User: The target is an AraC-family transcriptional regulator from Burkholderiales: MKSDQLSALIERFSLQTGVFYNGTLCGIARFEEEQQGYIHLLRRGRMRVRLSDGTTLPVSGPCLMYCPRALAHRFEVEEEEEVELTCASVRIQSGFNNPITRAIPDIVILQCAELPHAKPLLDILVAEAATYQDGRVAALNRLFELVIIQVLRFLISQGKASSGLLAGLADPRIALALEAVHEHPESAWTIELMASTAGMSRARFADHFRNVVQLTPLNYVTDWRLTLAQQMLLAGRSTQLIASEVGYESSSALARAFRRRLGFSPVAWLDSQRKLKAA

The starting design is a 71-residue minibinder: MTVEEVYELLSEFLKKHGKEMPPPQKEMMENLIKRAYKKGDPDELLQLIKRPPRNFFFDPEFFYDILEELE

Co-folded model of the target and the binder:
């Protein structure tokens, strides 16, 4: 039985949303939180989305705007206009090199018509948002989580338009290697072993993997191991236990890889995360 | 109640509870309050209080306290 990679990733990383707004927007709204993404449903109206690099994008509803990770952006509505929005924060359990969030562009803007399988879900979301009843916030959060799954399915189906993990999961041979690495991060992975798992020669695999995933095979294994290590640190596990579980010979080896790829020791990184959460 | 009185109640509410809101939610609320005040429309301002589902992070019990002051 082939594994359900998207479910395994979502379960492992604890996808969470927090709905915080439903209603009319006029004027400007700024979204600048540093530890979370966003999902916005523009139900009707038109506005501009301004990104931190100065890019300005006209958008009109009904559309979805998904920021999988922290990205400063703002909505700008002309004086005579207003729009209808439902907004939620998005967290996937922290990881500097979280492969799900890294595979997705900084912002994904989709007309709702591009997601026809999501239409019944969006109709329920809009109806739930329109009236107050017990459980409304919990229901909206579950509905937004389902919407995010629909966006991820769409991005995987569009393989050529994306890169990284999502493109790799859409490729039938690369996906075999990714699945094996995700299931067994502790294994002694080599390019040869990954290539054998994908049913490819070493040379073809290395080139194809890099072209599709935009990382070398061994750099991907490192990034995956460190993403898991970050989650285990947040859960209170010791670096010694983490090292053996994700495939490092020692806590010292884990710490060197962690510092090289993330710029912090595991302890320093964990302290920085706790200070941000406490603030 | 006058537009000014409703505006003061909403502003006090935001001072008291605004730190509990995500910053973009607070900003969006402030924009709606300011627009309604500029129009001089007390009904639009009152709808922000009487329709708490439009503002997810407000404790409904707190709205009942404000609504009692308006009654």
């Amino acid at each position: 039985m082939k594994s359900d990679q998207l479910s395994a990733l979502i379960e492992r990383f604890s996808l969470q949303t927090g709905v915080f707004y439903n209603g009319t927007l006029c004027g400007i709204a700024r979204f600048e939180e540093e530890q979370q993404g966003y999902i916005h449903l523009l139900r009707r109206g038109r506005m501009r989305v301004r990104l931190s690099d100065g890019t300005t994008l006209p958008v009109s509803g009904p559309c979805l705007m998904y920021c999988p990770r922290a990205l400063a952006h703002r909505f700008e509505v002309e004086e005579e206009e207003e729009v209808e929005l439902t907004c939620a924060s998005v967290r996937i359990q922290s990881g500097f090199n979280n492969p799900i969030t890294r595979a997705i562009p900084d912002i994904v803007i989709l007309q709702c018509a591009e997601l026809p399988h999501a239409k019944p879900l969006l109709d329920i979301l809009v109806a739930e948002a329109a009236t107050y009843q017990d459980g409304r916030v919990a229901a909206l959060n579950r509905l937004f989580e389902l919407v995010i799954i629909q966006v991820l399915r769409f991005l995987i189906s569009q393989g050529k338009a994306s890169s990284g993990l999502l493109a790799g999961l859409a490729d039938p041979r690369i996906a075999l290697a990714l699945e094996a690495v995700h299931e067994h991060p502790e294994s002694a992975w080599t390019i040869e072993l990954m290539a054998s798992t994908a049913g490819m020669s070493r040379a073809r695999f290395a080139d194809h993997f890099r072209n599709v995933v935009q990382l070398t095979p061994l750099n991907y294994v490192t990034d995956w191991r460190l993403t898991l290590a970050q989650q285990m640190l947040l859960a209170g596990r010791s670096t010694q236990l983490i090292a053996s579980e994700v495939g490092y010979e020692s806590s010292s080896a884990l710490a060197r890889a962690f510092r090289r790829r993330l710029g912090f020791s595991p302890v320093a990184w964990l302290d920085s995360q706790r200070k941000l959460k406490a603030a | 109640m006058t537009v000014e009185e409703v505006y003061e109640l909403l502003s006090e509410f935001l001072k008291k509870h605004g730190k509990e809101m995500p910053p973009p939610q607070k900003e969006m609320m402030e924009n709606l309050i300011k627009r309604a005040y500029k129009k001089g429309d007390p009904d639009e301002l009152l709808q922000l209080i009487k329709r708490p589902p439009r503002n997810f992070f407000f404790d409904p019990e707190f709205f009942y306290d404000i609504l009692e002051e308006l009654e």

How does it sit on the target?

Advisor: The binder's second helix lies across the target's strands. Binder Pro24, Met28 and Leu32 cover a patch that includes target Phe20, Tyr21, Thr24, Leu25 and Phe31, while binder Gln25, Glu27 and Asn31 hydrogen-bond to the target's backbone. Salt bridges join binder Glu27 to target Arg30 and binder Arg35 to target Glu82. Further along, binder Phe56 rests on target Tyr21 and Arg136, and binder Phe57 on target Val19 and Phe20. All structures and binding effects here are computed predictions, not laboratory measurements.

User: What happens with the binder changes Met28Ile, Arg35Tyr, Arg54Gln and Phe58Met?

Advisor: The design is predicted to bind much better and becomes the running best. Ile28 keeps methionine's contacts with target Tyr21, Leu25 and Ala29, though not Phe31. Tyr35 trades the salt bridge to target Glu82 for a hydrogen bond and lies against Cys26, Glu80 and Glu82. Where Arg54 only grazed the target, Gln54 meets its Tyr132 and bonds through the backbone to its Arg136. Position 58 has no lasting contact either way. A closer fit may explain the gain, but no single change can be credited.

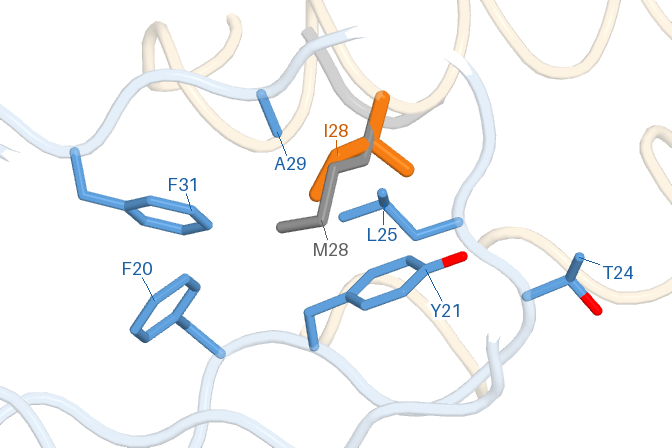
Met28Ile near target Tyr21, Leu25, Ala29 and Phe31, with the old side chain gray, the new one orange and target residues blue. The close-ups each come from a single predicted structure, whose polar contacts are dashed; the text counts only contacts that most of the models share.

User: With those carried forward, what does Glu44Arg do?

Advisor: It is predicted to bind better, so Arg44 joins the running best. Glu44, in the binder's third helix, made no stable contact, whereas arginine forms a salt bridge with target Glu82. A positive charge probably suits this acidic loop, outweighing the lost contact between binder Asn31 and target Cys26.

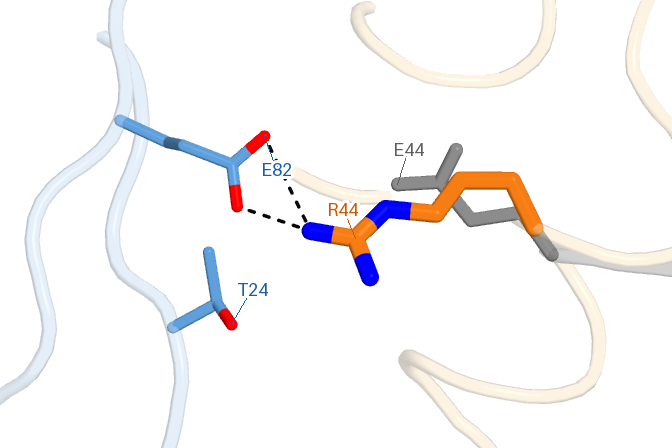
Glu44Arg beside target Thr24 and Glu82.

User: How about Ile28Ser, Lys38Gln, Arg51Asn and Phe57Leu?

Advisor: This variant is predicted to bind much worse than the running best, and it cannot be placed reliably. In the running best, Ile28 covers a hydrophobic patch, Lys38 pairs with target Glu79 and Glu80, and Arg51 leans on target Tyr132. Phe57, on a binder loop, nestles between the target's Val19 to Asn22 strand and its helix residues Arg136, Val137 and Leu140. Disturbing any of these could contribute.

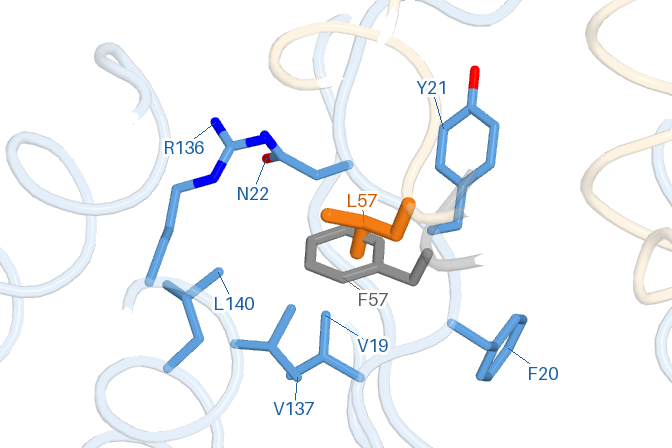
Phe57Leu among target Val19 to Asn22, Arg136, Val137 and Leu140.

User: And Phe57Lys alone?

Advisor: That design is predicted to bind much worse, with no trustworthy placement on the target. The phenyl ring occupies a largely nonpolar pocket, where a flexible, charged lysine is presumably a poor substitute.

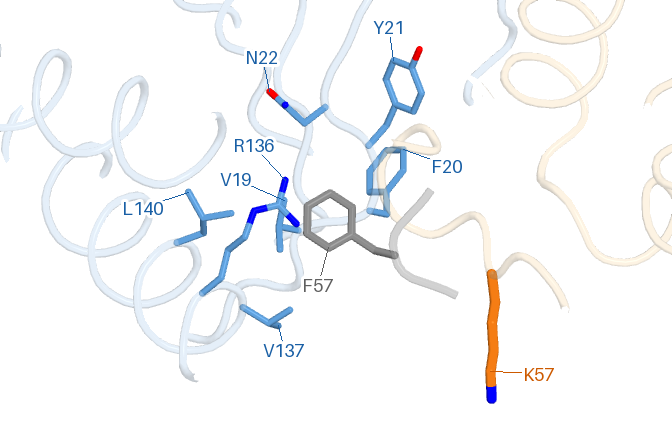
Phe57Lys laid onto the earlier design's pose, near target Val19, Phe20, Val137 and Leu140.

User: What comes of Glu27Ser, Tyr35Thr, Arg51Phe and Phe57Arg?

Advisor: Predicted binding is much worse, and the pose is too uncertain to read new contacts. Ser27 lacks the charge that paired with target Arg30, Thr35 lacks the ring that lay against the acidic loop, Phe51 replaces the arginine on target Tyr132, and Arg57 brings charge to the pocket position. Their effects cannot be separated.

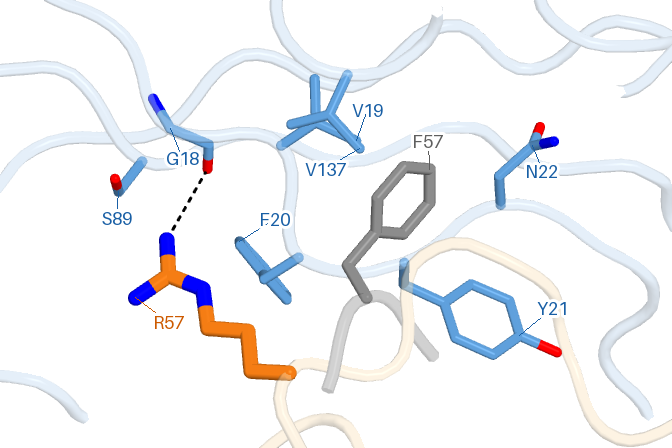
Phe57Arg with target Gly18 to Asn22, Ser89 and Val137.

User: What about a trial of Pro24Thr, Leu32Ile, Arg44Tyr and Phe57Asn?

Advisor: The combination is predicted to bind much worse. Thr24 and Asn57 gain hydrogen bonds to the target's backbone, at Arg30 and Val19 respectively. However, Asn57 no longer reaches the helix side of the pocket, Ile32 only brushes target Thr24, and Tyr44 gives up the salt bridge to target Glu82. The new bonds apparently do not repay those losses.

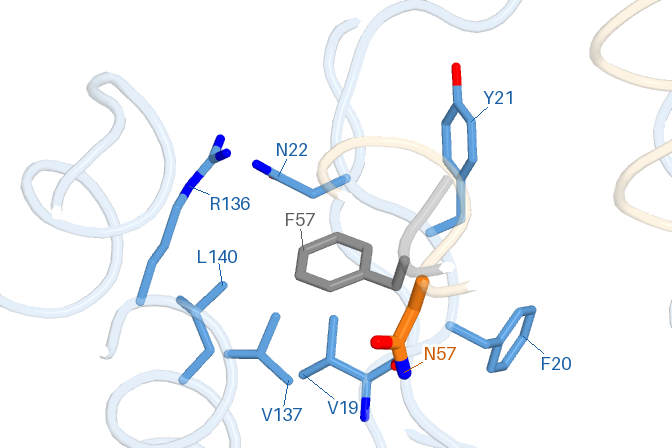
Phe57Asn among target Val19, Phe20, Arg136, Val137 and Leu140.

User: How does Gln25Tyr fare?

Advisor: With this change the design is predicted to bind much worse. Gln25 hydrogen-bonds to the backbone of target Phe20, while tyrosine finds no lasting partner. Binder Arg51 and Asn55 also lose their hold on target Tyr132, although Asn31 regains target Cys26. A slim amide seems to reach the strand in a way the bulky ring cannot.

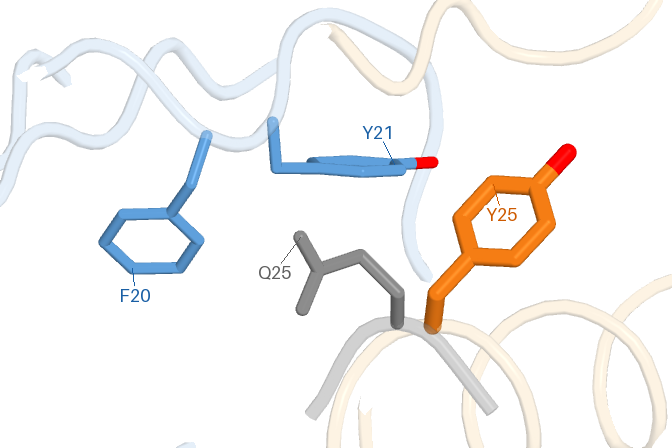
Gln25Tyr beside target Phe20 and Tyr21.

User: What do Glu27Arg, Arg44Tyr, Gln54Asn and Asn55Leu do?

Advisor: Together they make predicted binding much worse, and the binder shifts. Arg27 finds salt bridges with target Glu32 and Glu33 but sits close to the like charge of target Arg30. Tyr44 loses the pairing with target Glu82, and binder positions 54 and 55 both leave target Tyr132, though Asn54 takes over Asn55's backbone bond to target Asn22. The new salt bridges may come at the expense of the original fit.

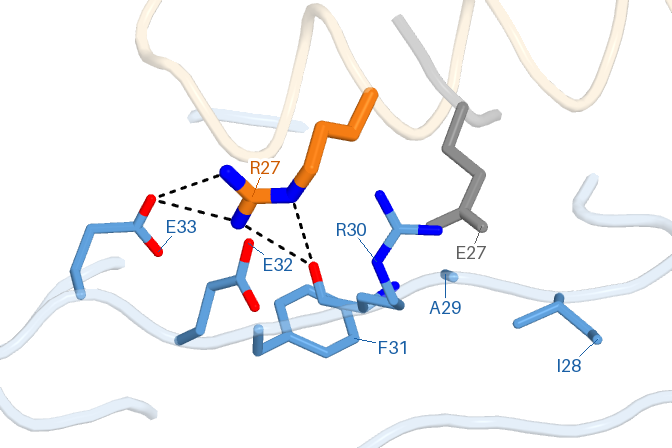
Glu27Arg with target Ile28 to Glu33, including Arg30.

User: And Asn31Ala, Leu32Gln, Tyr35Phe and Lys39Ile?

Advisor: This set is predicted to bind much worse. Ala31 cannot make asparagine's bond to the backbone of target Ile28. Phe35, lacking the hydroxyl, keeps target Cys26 but loses Glu80 and Glu82, and Ile39 drops a faint contact with target Glu80. Gln32 adds hydrogen bonds to target Tyr21 and Thr24, which seemingly fail to compensate.

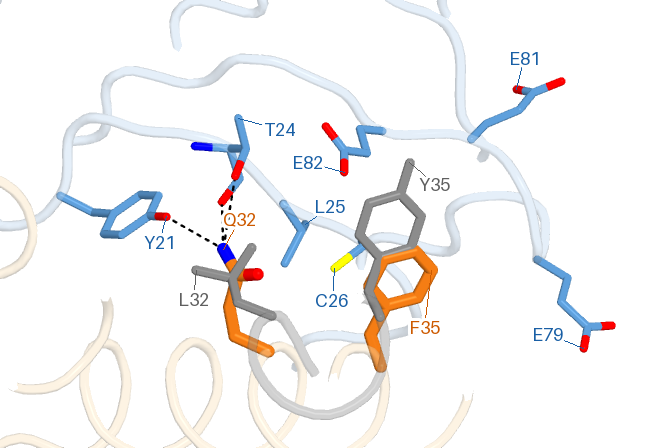
Leu32Gln and Tyr35Phe near target Tyr21, Thr24, Cys26 and Glu82.

User: What is the effect of Phe57Gly?

Advisor: The result is predicted to bind much worse. Without a side chain, position 57 loses its grip on the pocket. Binder Phe56 picks up target Val19, Arg136 and Leu140, but the neighbouring ring appears to be an inadequate replacement. Binder Tyr35 also loses its hydrogen bond to target Glu82.

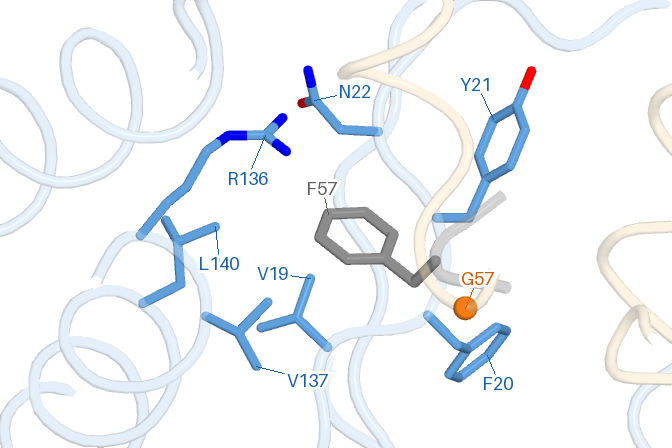
Phe57Gly among target Val19 to Asn22, Arg136, Val137 and Leu140.

User: How about Gln54Asn, Asn55Lys, Phe56Gln and Phe57Leu?

Advisor: Binding is predicted to be much worse, and no dependable pose emerges. The original stretch touches target Tyr132, bonds to Asn22 and Arg136, and sets its rings against Tyr21 and the pocket. Losing both rings is a plausible cause, though this trial does not isolate it.

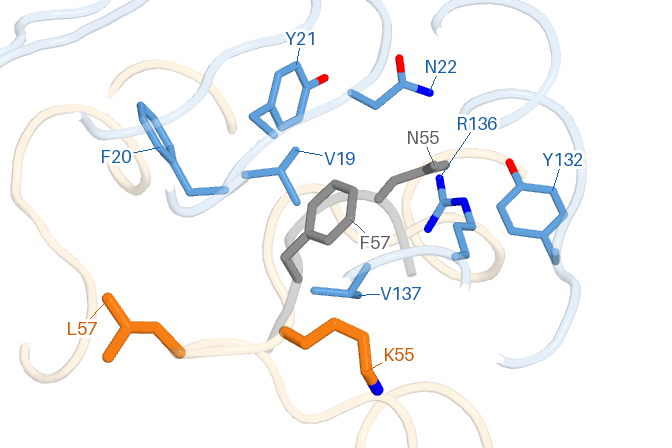
Phe57Leu and Asn55Lys laid onto the earlier design's pose, near target Tyr21, Asn22, Tyr132 and Arg136.

User: What does Lys38Arg do?

Advisor: It is predicted to bind about as well as the running best, which keeps Lys38. Arginine makes the same salt bridges with target Glu79 and Glu80, suggesting that either positive side chain serves here.

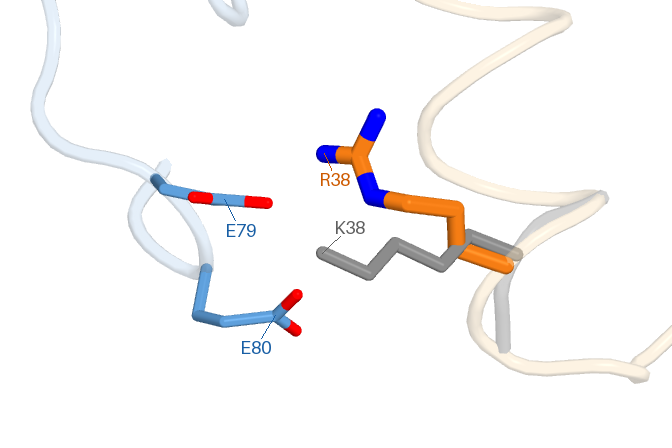
Lys38Arg beside target Glu79 and Glu80.

User: And Glu27Gln?

Advisor: That variant is predicted to bind much worse. Glutamine keeps the hydrogen bond to the backbone of target Arg30, but loses the salt bridge and the contacts with target Ile28 and Ala29. Since the two side chains are nearly the same size, the negative charge is probably what matters.

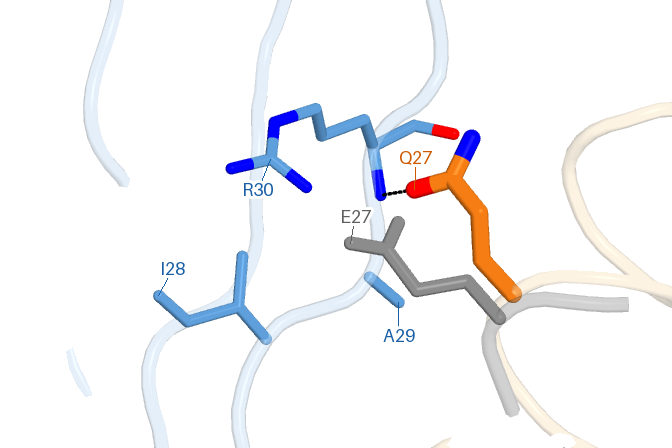
Glu27Gln beside target Ile28, Ala29 and Arg30.

User: What happens with Glu27Val, Lys38Arg, Lys39Arg and Arg44Val?

Advisor: The design is predicted to bind much worse. The valines give up the salt bridges to target Arg30 and Glu82, and Val27 also loses the bond to the target's backbone. Here Arg38 only skims target Glu79 and Glu80, and Arg39 makes no stable contact. Lost charge pairing is a likely explanation.

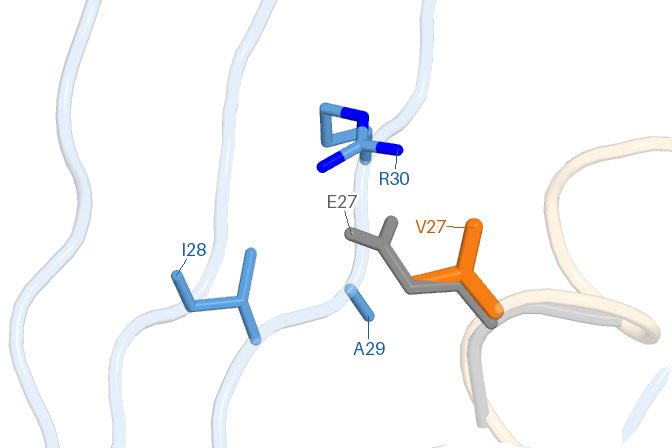
Glu27Val beside target Ile28, Ala29 and Arg30.

User: Which design is best overall?

Advisor: It is the one from the second trial, carrying Met28Ile, Arg35Tyr, Glu44Arg, Arg54Gln and Phe58Met. It is predicted to bind much better than the start, with a confidently modelled interface.

Its sequence is: MTVEEVYELLSEFLKKHGKEMPPPQKEIMENLIKYAYKKGDPDRLLQLIKRPPQNFFMDPEFFYDILEELE

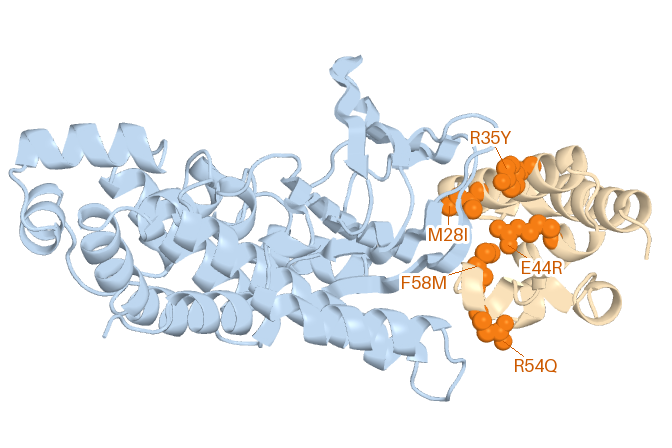
The final complex, with the target pale blue, the binder pale orange and side chains that differ from the start as orange spheres.

User: What does this target want from a binder?

Advisor: Single changes give the clearest guidance. The predictions favor phenylalanine at binder position 57, between the target's strand and helix, glutamate at 27 against target Arg30, and glutamine at 25 to reach the backbone of target Phe20. They also favor positive charge facing the target's Glu79 to Glu82 loop, with arginine at binder position 44 and lysine or arginine at 38.

Binder Ile28 on the hydrophobic patch, Tyr35 at the acidic loop and Gln54 by target Tyr132 are supported only as a group, along with Met58. The hydrogen bonds of binder Asn31 and Asn55 look worth keeping, though neither residue is changed alone.

The predictions disfavor emptying or charging the pocket position at 57, removing the negative charge at 27, and placing a bulky ring at 25. In these trials, new polar contacts do not rescue predicted binding when established packing and salt bridges are lost.